# Editing a nanobody against the protease Prp

The surface this nanobody covers combines a helix, a neighbouring strand and nearby loops, mixing exposed hydrophobic side chains with polar groups and accessible backbone. It belongs to the ribosomal processing cysteine protease Prp from Desulfitibacter, possibly just one domain of that protein.

Target sequence: MVIVKIIFKDKDNKEIVGFQIEGHAHFSQKGQDIVCSAVSVLAQTTIIGLGKYLCESSFNYSIKDGYLDCKLQNKLTSDENKAAQILLTTMYLGIQSIEESYASHVRILKEV

Starting nanobody: EVQLVESGGGLVQAGGSLRLSCVASGITIPNGARAWYRQPPGNERDWVATILAKHKQYADSVKGRFTVSRDNAKNTLYLQMNSLEPEDTATYYCWDMFGAIWGQGTLVTVSS

Predicted structure:
């Protein structure tokens, strides 16, 4: 099972400031490989997008086996924050769509 | 299905250089996350470097000496290792996030 933690700025669950993805899906199972690959594509593409529109000092990430972490830094410009919210919210909506169909493989947790 | 094959390992004297290659076959994300890990004899596998798009991250122990790069046209990941030390002796493994898969490893031995 893959656990996706979405980290919000405040309790209103509107502004995303980071995310974490944990878990080993054993990719020896065909159905599980596809679901984990879909979550992985969304996460990697989001981080690539953040790197395009944000300065390197505006966010950090770590990608290791079984663990992915990404967090916005403090004091983004208004333009950087708009881009980050579009990218992060789009990723979140994509992962929600996967969770709705594959709840035994993906679970979303919301944190502040 | 992703498959990874490392090559370029061997015996080198301290202070020397080696370049490792990792050729990927199957369906990959060209700008997706790939990494080098190493497993010293009798020890656990340690993270060495990660590349995502053009962004690169390194373990503190290799910063300034190792450079990760890739050639998307050849679907090949590289690790340029300079100023090698006996402590760099390990089996080096390539890892792909999308496939969540490891290569078989290539042995690097650094003699004093």
């Amino acid at each position: 099972m893959v656990i996706v933690k979405i980290i919000f700025k405040d309790k209103d669950n509107k502004e995303i400031v980071g995310f974490q993805i944990e878990g080993h899906a054993h990719f020896s199972q065909k159905g599980q490989d596809i679901v984990c690959s879909a979550v992985s594509v969304l996460a990697q593409t989001t981080i690539i997008g953040l790197g395009k529109y944000l300065c390197e000092s505006s966010f950090n990430y770590s990608i290791k086996d079984g663990y992915l972490d990404c967090k916005l830094q403090n004091k983004l410009t208004s333009d950087e924050n708009k881009a980050a919210q579009i990218l992060l919210t789009t990723m979140y909506l994509g992962i929600q769509s996967i969770e709705e169909s594959y709840a035994s493989h993906v679970r979303i947790l919301k944190e502040v | 299905e992703v498959q990874l094959v490392e090559s370029g390992g061997g015996l080198v004297q301290a202070g020397g250089s080696l370049r490792l290659s990792c050729v990927a076959s199957g369906i990959t994300i060209p700008n997706g996350a790939r990494a080098w890990y190493r497993q010293p004899p009798g020890n656990e596998r340690d993270w060495v470097a990660t590349i995502l798009a053009k962004h690169k991250q390194y373990a503190d122990s290799v910063k300034g000496r190792f450079t990760v790069s890739r050639d998307n046209a050849k679907n090949t990941l590289y690790l340029q290792m300079n100023s090698l030390e006996p402590e760099d002796t390990a089996t080096y493994y390539c890892w792909d996030m999308f496939g969540a898969i490891w290569g078989q490893g290539t042995l690097v031995t650094v003699s004093s």

All structures and outcomes here are computed rather than measured, so real binding may differ. Numbering is sequential along each chain and follows no antibody scheme. Each step edits the binder's best version so far, the incumbent, and its edits carry forward only if it beats that design.

## Step 1: leucine 52 to asparagine, methionine 97 to tryptophan, phenylalanine 98 to glutamine

The binder's Leu52 rests against target Ile47, Ile48 and Tyr61, and its Met97 against target Gln44 and Leu68. Its Phe98 covers target Ser37 and Val41, with a backbone hydrogen bond to Ser37. What follows when all three change?

Result: Predicted binding is far weaker, with no reliable pose. Polar amides may suit these hydrophobic contacts poorly, or tryptophan may be too large.

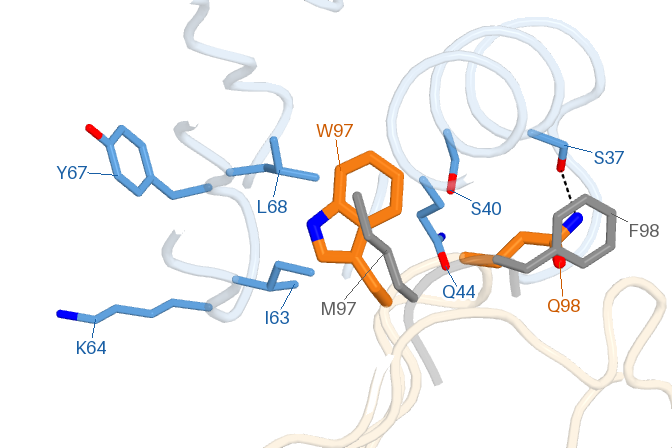
Methionine 97 to tryptophan and phenylalanine 98 to glutamine near target Ser37, Gln44 and Leu68, with old side chains gray, new ones orange and target residues blue. Only one of the repeated predictions is pictured each time, with dashes for its possible hydrogen bonds; only those that persist from model to model count as bonds in the text.

## Step 2: asparagine 31 to glutamine, leucine 52 to valine, alanine 53 to leucine

Binder Asn31 grazes target Ile48, which binder Leu52 and Ala53 both press against. Can bulk move from position 52 to its neighbour?

Result: Predicted affinity falls sharply, and the placement becomes uncertain. Valine may reach too little of the patch, or leucine may crowd it.

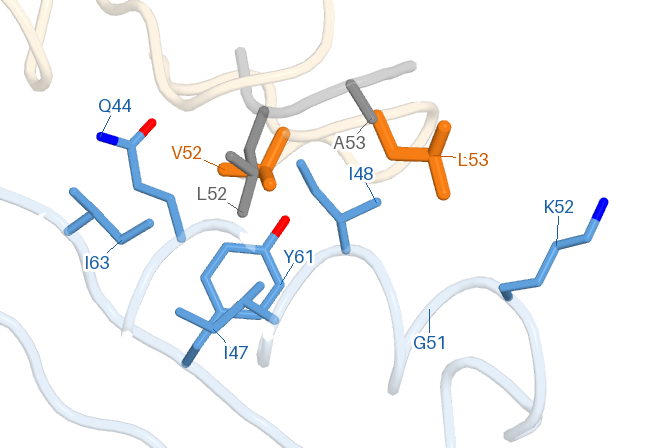
Leucine 52 to valine and alanine 53 to leucine near target Ile47, Ile48 and Tyr61.

## Step 3: glycine 32 to serine, alanine 33 to methionine, glycine 99 to serine

Binder Gly32 and Gly99 skim target Gln44 and Phe27, respectively. Binder Ala33 meets target Ile63 and hydrogen-bonds to Gln44 through its backbone. How do larger residues fare?

Result: The design scores far below the incumbent and has no dependable pose. Methionine could overfill a close contact, though the edits cannot be separated.

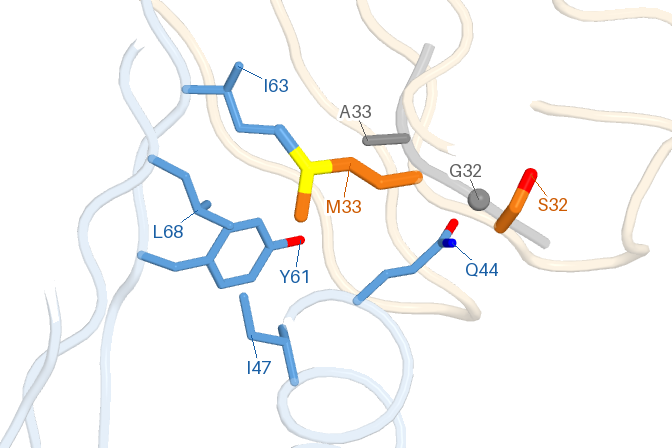
Alanine 33 to methionine and glycine 32 to serine near target Gln44 and Ile63.

## Step 4: glycine 32 to serine, threonine 50 to valine, alanine 100 to asparagine

Binder Thr50 hydrogen-bonds to the backbone of target Ile63, while binder Gly32 and Ala100 brush target Gln44 and Phe27. What does redistributing polar groups do?

Result: Predicted affinity holds about level. Binder Ser32 hydrogen-bonds to target Gln44 and binder Val50 packs against Ile63, but binder Trp95 loses its hydrogen bond to target Asp65. Gains and losses may cancel. Serine 32 alone seems unlikely to explain step 3.

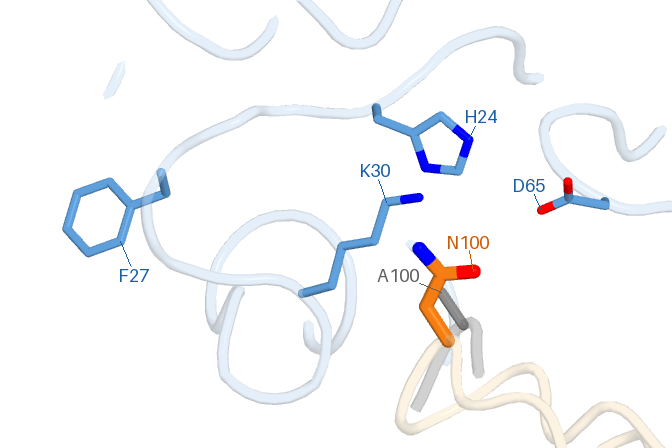
Alanine 100 to asparagine near target His24, Phe27 and Asp65.

## Step 5: glycine 32 to tyrosine, leucine 52 to serine, histidine 55 to phenylalanine

Binder Gly32 grazes target Gln44, and binder His55 grazes Gly51, Glu56 and Tyr61. The binder's Leu52 covers the target's Ile47, Ile48 and Tyr61. How do two aromatic rings and a serine compare?

Result: The modelled interaction gets much weaker, leaving no trustworthy pose. Losing leucine's hydrophobic bulk is a plausible cause, but either ring could contribute.

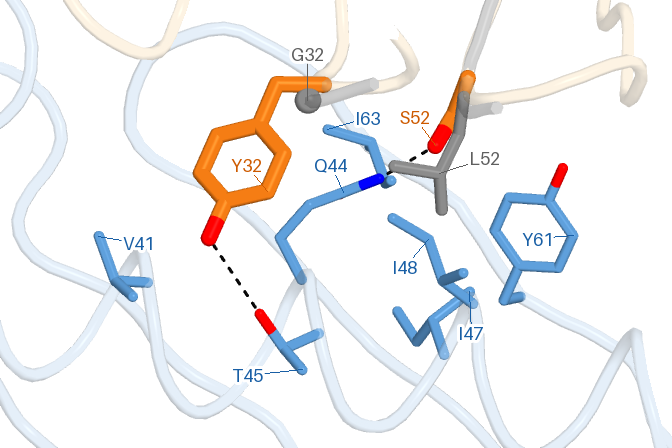
Leucine 52 to serine and glycine 32 to tyrosine near target Gln44, Ile47 and Ile48.

## Step 6: threonine 50 to tyrosine

Binder Thr50 hydrogen-bonds to the target's backbone at Ile63. Can another hydroxyl-bearing residue serve?

Result: Predicted affinity is far lower, and no clear pose emerges. Since valine was accommodated in step 4, the ring's size is a likelier cause than a lost hydrogen bond.

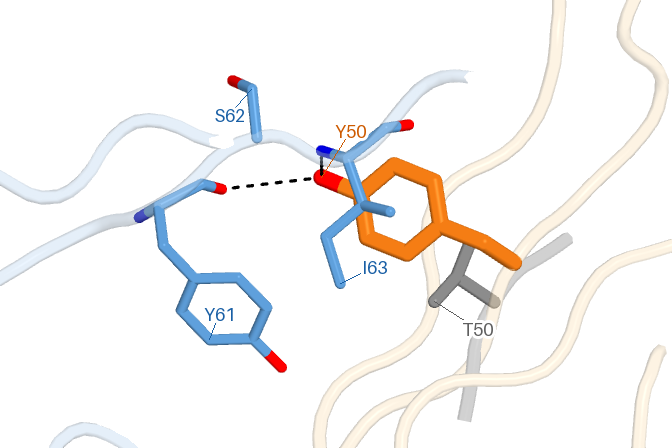
Threonine 50 to tyrosine near target Tyr61, Ser62 and Ile63.

## Step 7: methionine 97 to glutamine

Binder Met97 lies against target Gln44 and Leu68. What does a polar chain of similar length do?

Result: Predicted binding is weaker. Binder Gln97 hydrogen-bonds to target Ser40 and Gln44 and packs against Gln44 and Ile63, but no longer against Leu68. The new bonds may not repay the cost of stripping water from an amide.

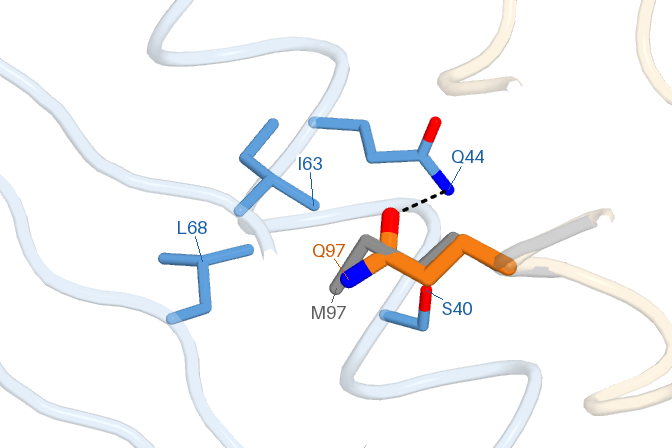
Methionine 97 to glutamine near target Ser40, Gln44, Ile63 and Leu68.

## Step 8: glycine 32 to leucine

Binder Gly32, in CDR1, has only glancing contact with target Gln44. What happens when it acquires a hydrophobic side chain?

Result: Predicted affinity rises, making this the incumbent. Binder Leu32 packs against target Gln44, although binder Ile29 loses contact with target Val41. Leucine probably fills space that glycine left empty; even glutamine offers methylene groups to lean on.

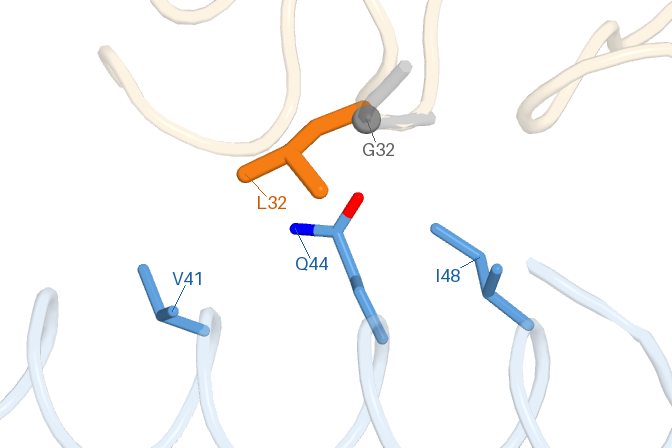
Glycine 32 to leucine near target Val41, Gln44 and Ile48.

## Step 9: lysine 56 to threonine, glutamine 57 to lysine, methionine 97 to alanine

Binder Lys56 has no lasting target contact. Binder Gln57 leans on target Tyr61 and hydrogen-bonds to its backbone, while binder Met97 sits by target Gln44 and Leu68. What comes of moving a charge and trimming the methionine?

Result: The design scores above the incumbent, and all three edits carry forward. Binder Lys57 keeps both Tyr61 contacts, Thr56 stays clear of the target, and Ala97 just skims target Ser40, Gln44 and Ile63. Binder Thr50 loses its hydrogen bond. These contacts do not explain the gain, though relief of crowding at 97 is possible.

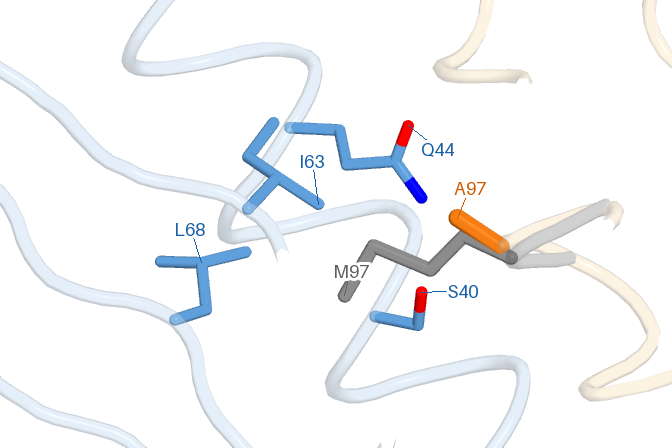
Methionine 97 to alanine near target Ser40, Gln44, Ile63 and Leu68.

## Step 10: alanine 53 to phenylalanine, lysine 57 to tyrosine, alanine 97 to histidine

Binder Ala53 meets target Ile48, binder Lys57 engages Tyr61, and binder Ala97 grazes Ser40, Gln44 and Ile63. How do rings fare at these sites?

Result: Predicted binding is much weaker, without a credible pose. Rings replacing two alanines could prevent close approach, but no edit is isolated.

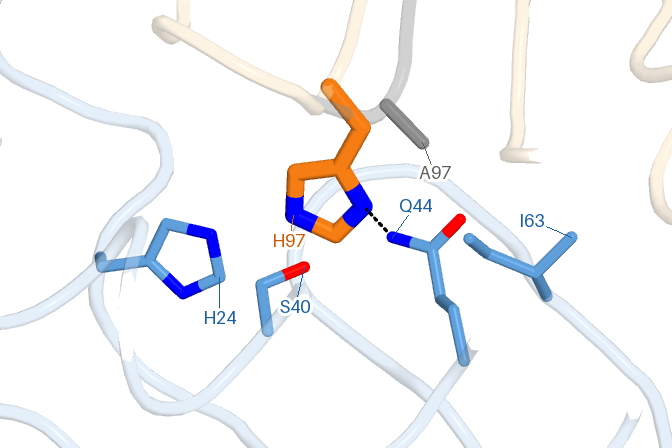
Alanine 97 to histidine near target Ser40, Gln44 and Ile63.

## Step 11: leucine 52 to isoleucine, histidine 55 to arginine, phenylalanine 98 to leucine

In the incumbent, Leu52 covers target Ile47, Ile48, Tyr61 and Ile63. Its His55 now hydrogen-bonds to target Glu56 and Tyr61, and its Phe98 covers target Ser37 and Val41. What does reshaping these contacts do?

Result: The modelled interaction gets stronger, and this becomes the incumbent. Binder Ile52 keeps leucine's partners and adds target Gln44. Binder Arg55 gives up the hydrogen bonds and lies along target Gly51, Phe59 and Tyr61, while binder Leu98 retains phenylalanine's contacts. Broader packing may explain the shared gain.

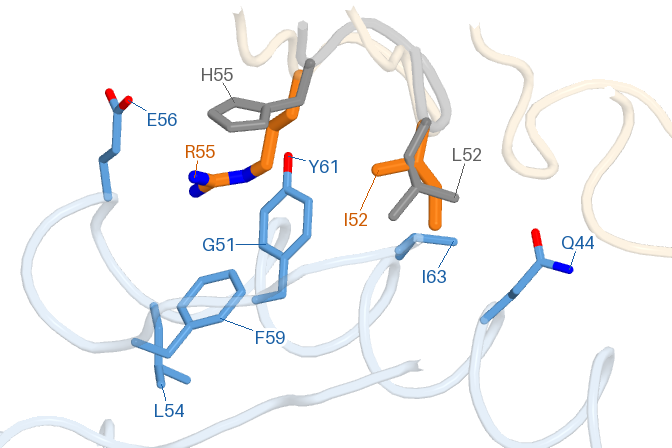
Leucine 52 to isoleucine and histidine 55 to arginine near target Gln44, Gly51, Phe59 and Tyr61.

## Step 12: alanine 100 to glutamate

Binder Ala100 only brushes target His24. Does a negative charge matter here?

Result: Predicted affinity is essentially unchanged. Binder Glu100 brushes the same histidine, and its charge probably stays in water.

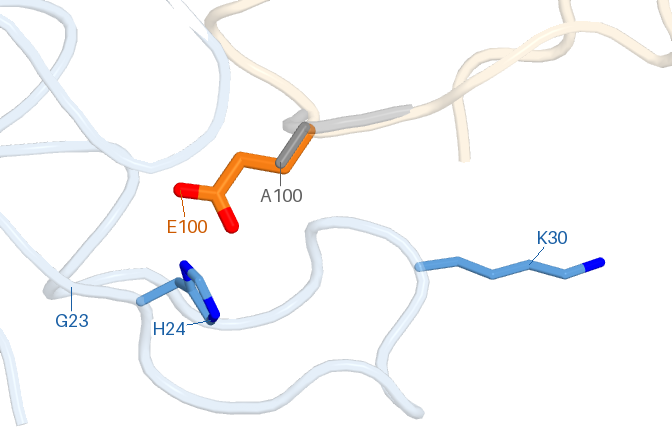
Alanine 100 to glutamate near target His24 and Lys30.

## Step 13: alanine 53 to glycine, arginine 55 to leucine, alanine 100 to glutamate

Binder Ala53 meets target Ile48, binder Arg55 spans Gly51, Phe59 and Tyr61, and binder Ala100 grazes His24. What follows from losing a methyl group and shifting the charge?

Result: The design scores about level with the incumbent. Binder Gly53 loosens the Ile48 contact, binder Glu100 meets target Ala25, and binder Leu55 keeps arginine's partners. Packing may therefore matter more than charge at 55.

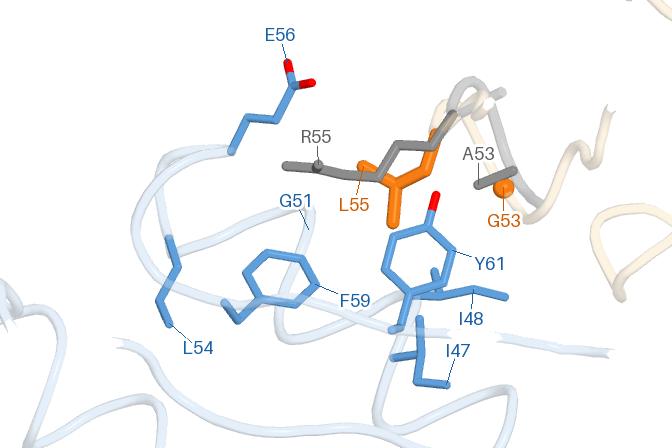
Arginine 55 to leucine and alanine 53 to glycine near target Ile48, Gly51, Phe59 and Tyr61.

## Step 14: asparagine 31 to aspartate

Binder Asn31 sits at the fringe of target Ile48. What does exchanging amide for acid do?

Result: Predicted binding stays much the same. Binder Asp31 keeps the faint contact, probably too exposed for its charge to matter.

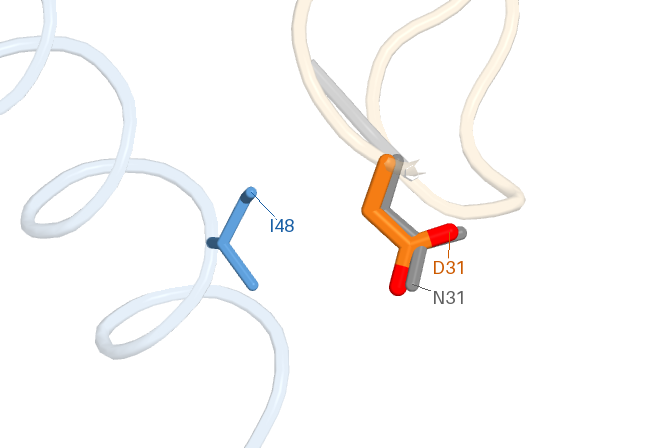
Asparagine 31 to aspartate beside target Ile48.

## Step 15: asparagine 31 to histidine, leucine 32 to valine, alanine 100 to serine

Binder Asn31 and Ala100 skim target Ile48 and His24, while binder Leu32 leans on Gln44. How does the interface respond?

Result: Predicted affinity falls steeply. Binder His31 hydrogen-bonds to target Thr45 and packs against Ile48, binder Val32 stays on Gln44, and binder Ser100 meets Phe27 and hydrogen-bonds to Asp65. However, binder Ile52 loses target Ile47 and binder Leu98 loses Val41. New peripheral contacts may come at the expense of central packing.

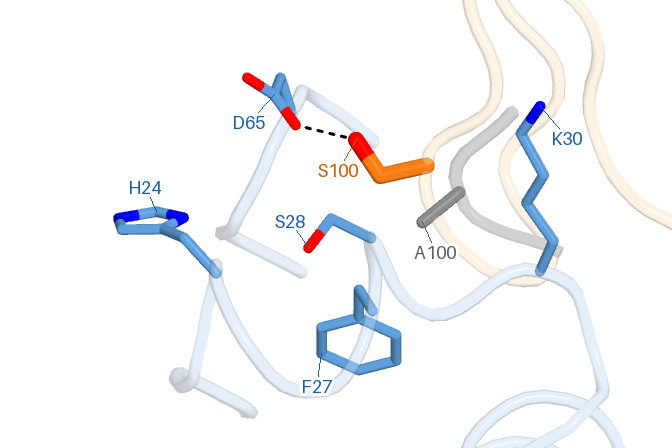
Alanine 100 to serine near target His24, Phe27 and Asp65.

## Step 16: alanine 53 to isoleucine

Binder Ala53 rests on target Ile48. What does a larger hydrophobic partner do?

Result: Predicted affinity is lower. Binder Ile53 still meets Ile48, but neighbouring Ile52 loses target Ile47. The bulk probably displaces CDR2, consistent with the larger residues tried here in steps 2 and 10.

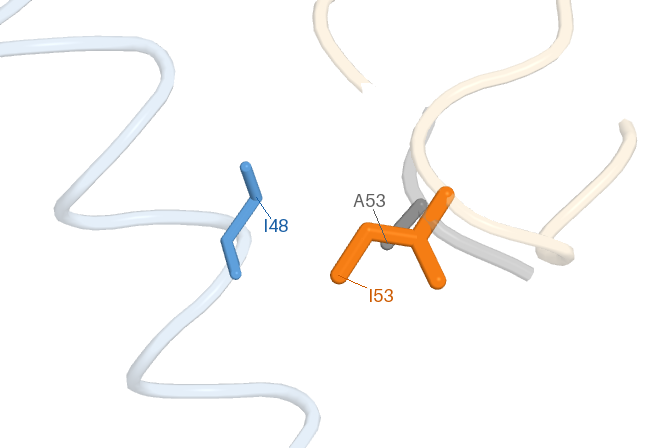
Alanine 53 to isoleucine beside target Ile48.

## Step 17: leucine 98 to valine

Binder Leu98 covers target Ser37 and Val41. Does a shorter side chain make a difference?

Result: The modelled interaction holds steady. Binder Val98 keeps both contacts and adds a backbone hydrogen bond to Ser37. Binder Leu32 reaches target Val41, and the backbone of binder Ala97 bonds to Ser40. Closer approach may simply offset the smaller side chain.

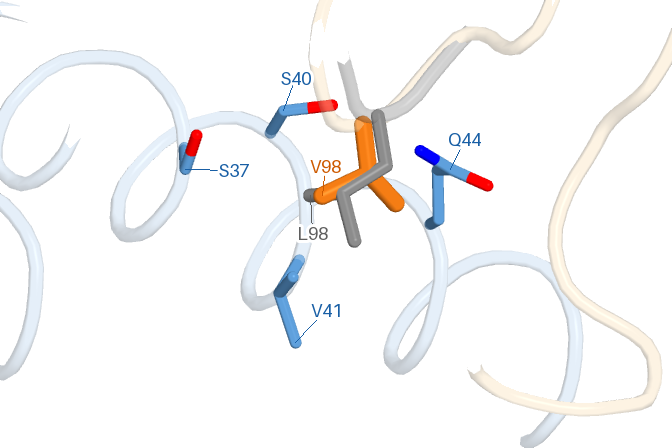
Leucine 98 to valine near target Ser37, Ser40 and Val41.

## Step 18: leucine 32 to isoleucine, alanine 97 to serine, alanine 100 to tyrosine

Binder Leu32 leans on target Gln44, binder Ala97 skims Ser40, Gln44 and Ile63, and binder Ala100 skims His24. What do a shifted branch and two hydroxyls bring?

Result: The design scores below the incumbent. Binder Ile32 stays on target Gln44, binder Ser97 hydrogen-bonds to it, and binder Tyr100 makes only faint contacts. Binder Leu98 gains a backbone bond to target Ser37 but loses Val41. As in step 7, polarity at 97 may be costly, though here it is not isolated.

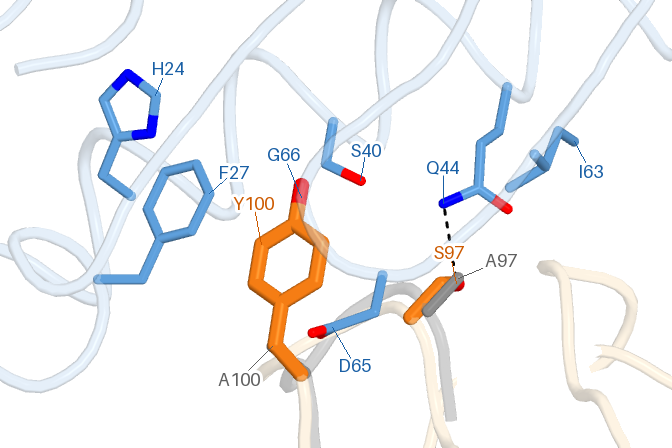
Alanine 100 to tyrosine and alanine 97 to serine near target Ser40, Gln44 and Asp65.

## Step 19: isoleucine 29 to tyrosine, arginine 55 to glutamine, lysine 57 to arginine

Binder Ile29 has no stable target contact, and binder Arg55 spans target Gly51, Phe59 and Tyr61. Binder Lys57 leans on Tyr61, now hydrogen-bonding to both its backbone and target Asn60. How do the replacements compare?

Result: Predicted binding is weaker. Binder Tyr29 stays unengaged. Binder Gln55 hydrogen-bonds to Tyr61 but loses Gly51 and Phe59, and binder Arg57 keeps only its packing. Either set of losses could be responsible.

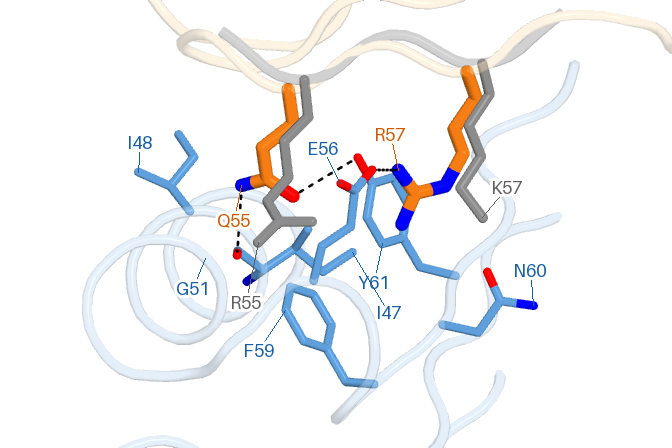
Arginine 55 to glutamine and lysine 57 to arginine near target Gly51, Phe59, Asn60 and Tyr61.

## What this target wants

The best design is that of step 11, which also carries the edits of steps 8 and 9. Its predicted binding is far stronger than the starting nanobody's, and its interface is modelled with confidence.

Final nanobody: EVQLVESGGGLVQAGGSLRLSCVASGITIPNLARAWYRQPPGNERDWVATIIAKRTKYADSVKGRFTVSRDNAKNTLYLQMNSLEPEDTATYYCWDALGAIWGQGTLVTVSS

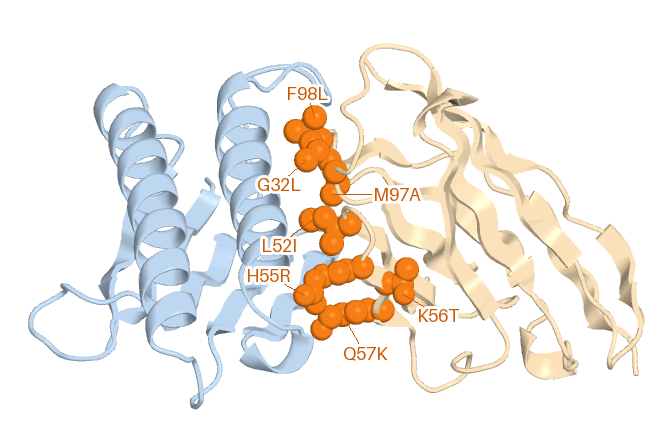
The final complex, with the target pale blue, the binder pale orange and side chains that differ from the start as orange spheres.

The predictions favor hydrophobic packing on the target's helix and strand. Binder Ile52 is central, touching target Gln44, Ile47, Ile48, Tyr61 and Ile63. Around it, they favor leucine at binder position 32 against Gln44, leucine or valine at 98 against Ser37 and Val41, and arginine or perhaps leucine at 55 across Gly51, Phe59 and Tyr61. Lysine at 57 supplies hydrogen bonds to target Asn60 and the Tyr61 backbone. The binder's Tyr37, Trp47, Trp95 and Trp102 hold the region around target Lys64 and Asp65, but were never varied.

They also favor small residues at binder positions 33, 50, 53 and 97, with the cleanest evidence at 50 and 53. An acidic residue at 31 or 100 makes little predicted difference. What they suggest avoiding is bulk at the tight sites, small or polar residues at 52, polar residues at 97, and extra hydrogen bonds gained at the cost of packing on target Ile47 and Val41.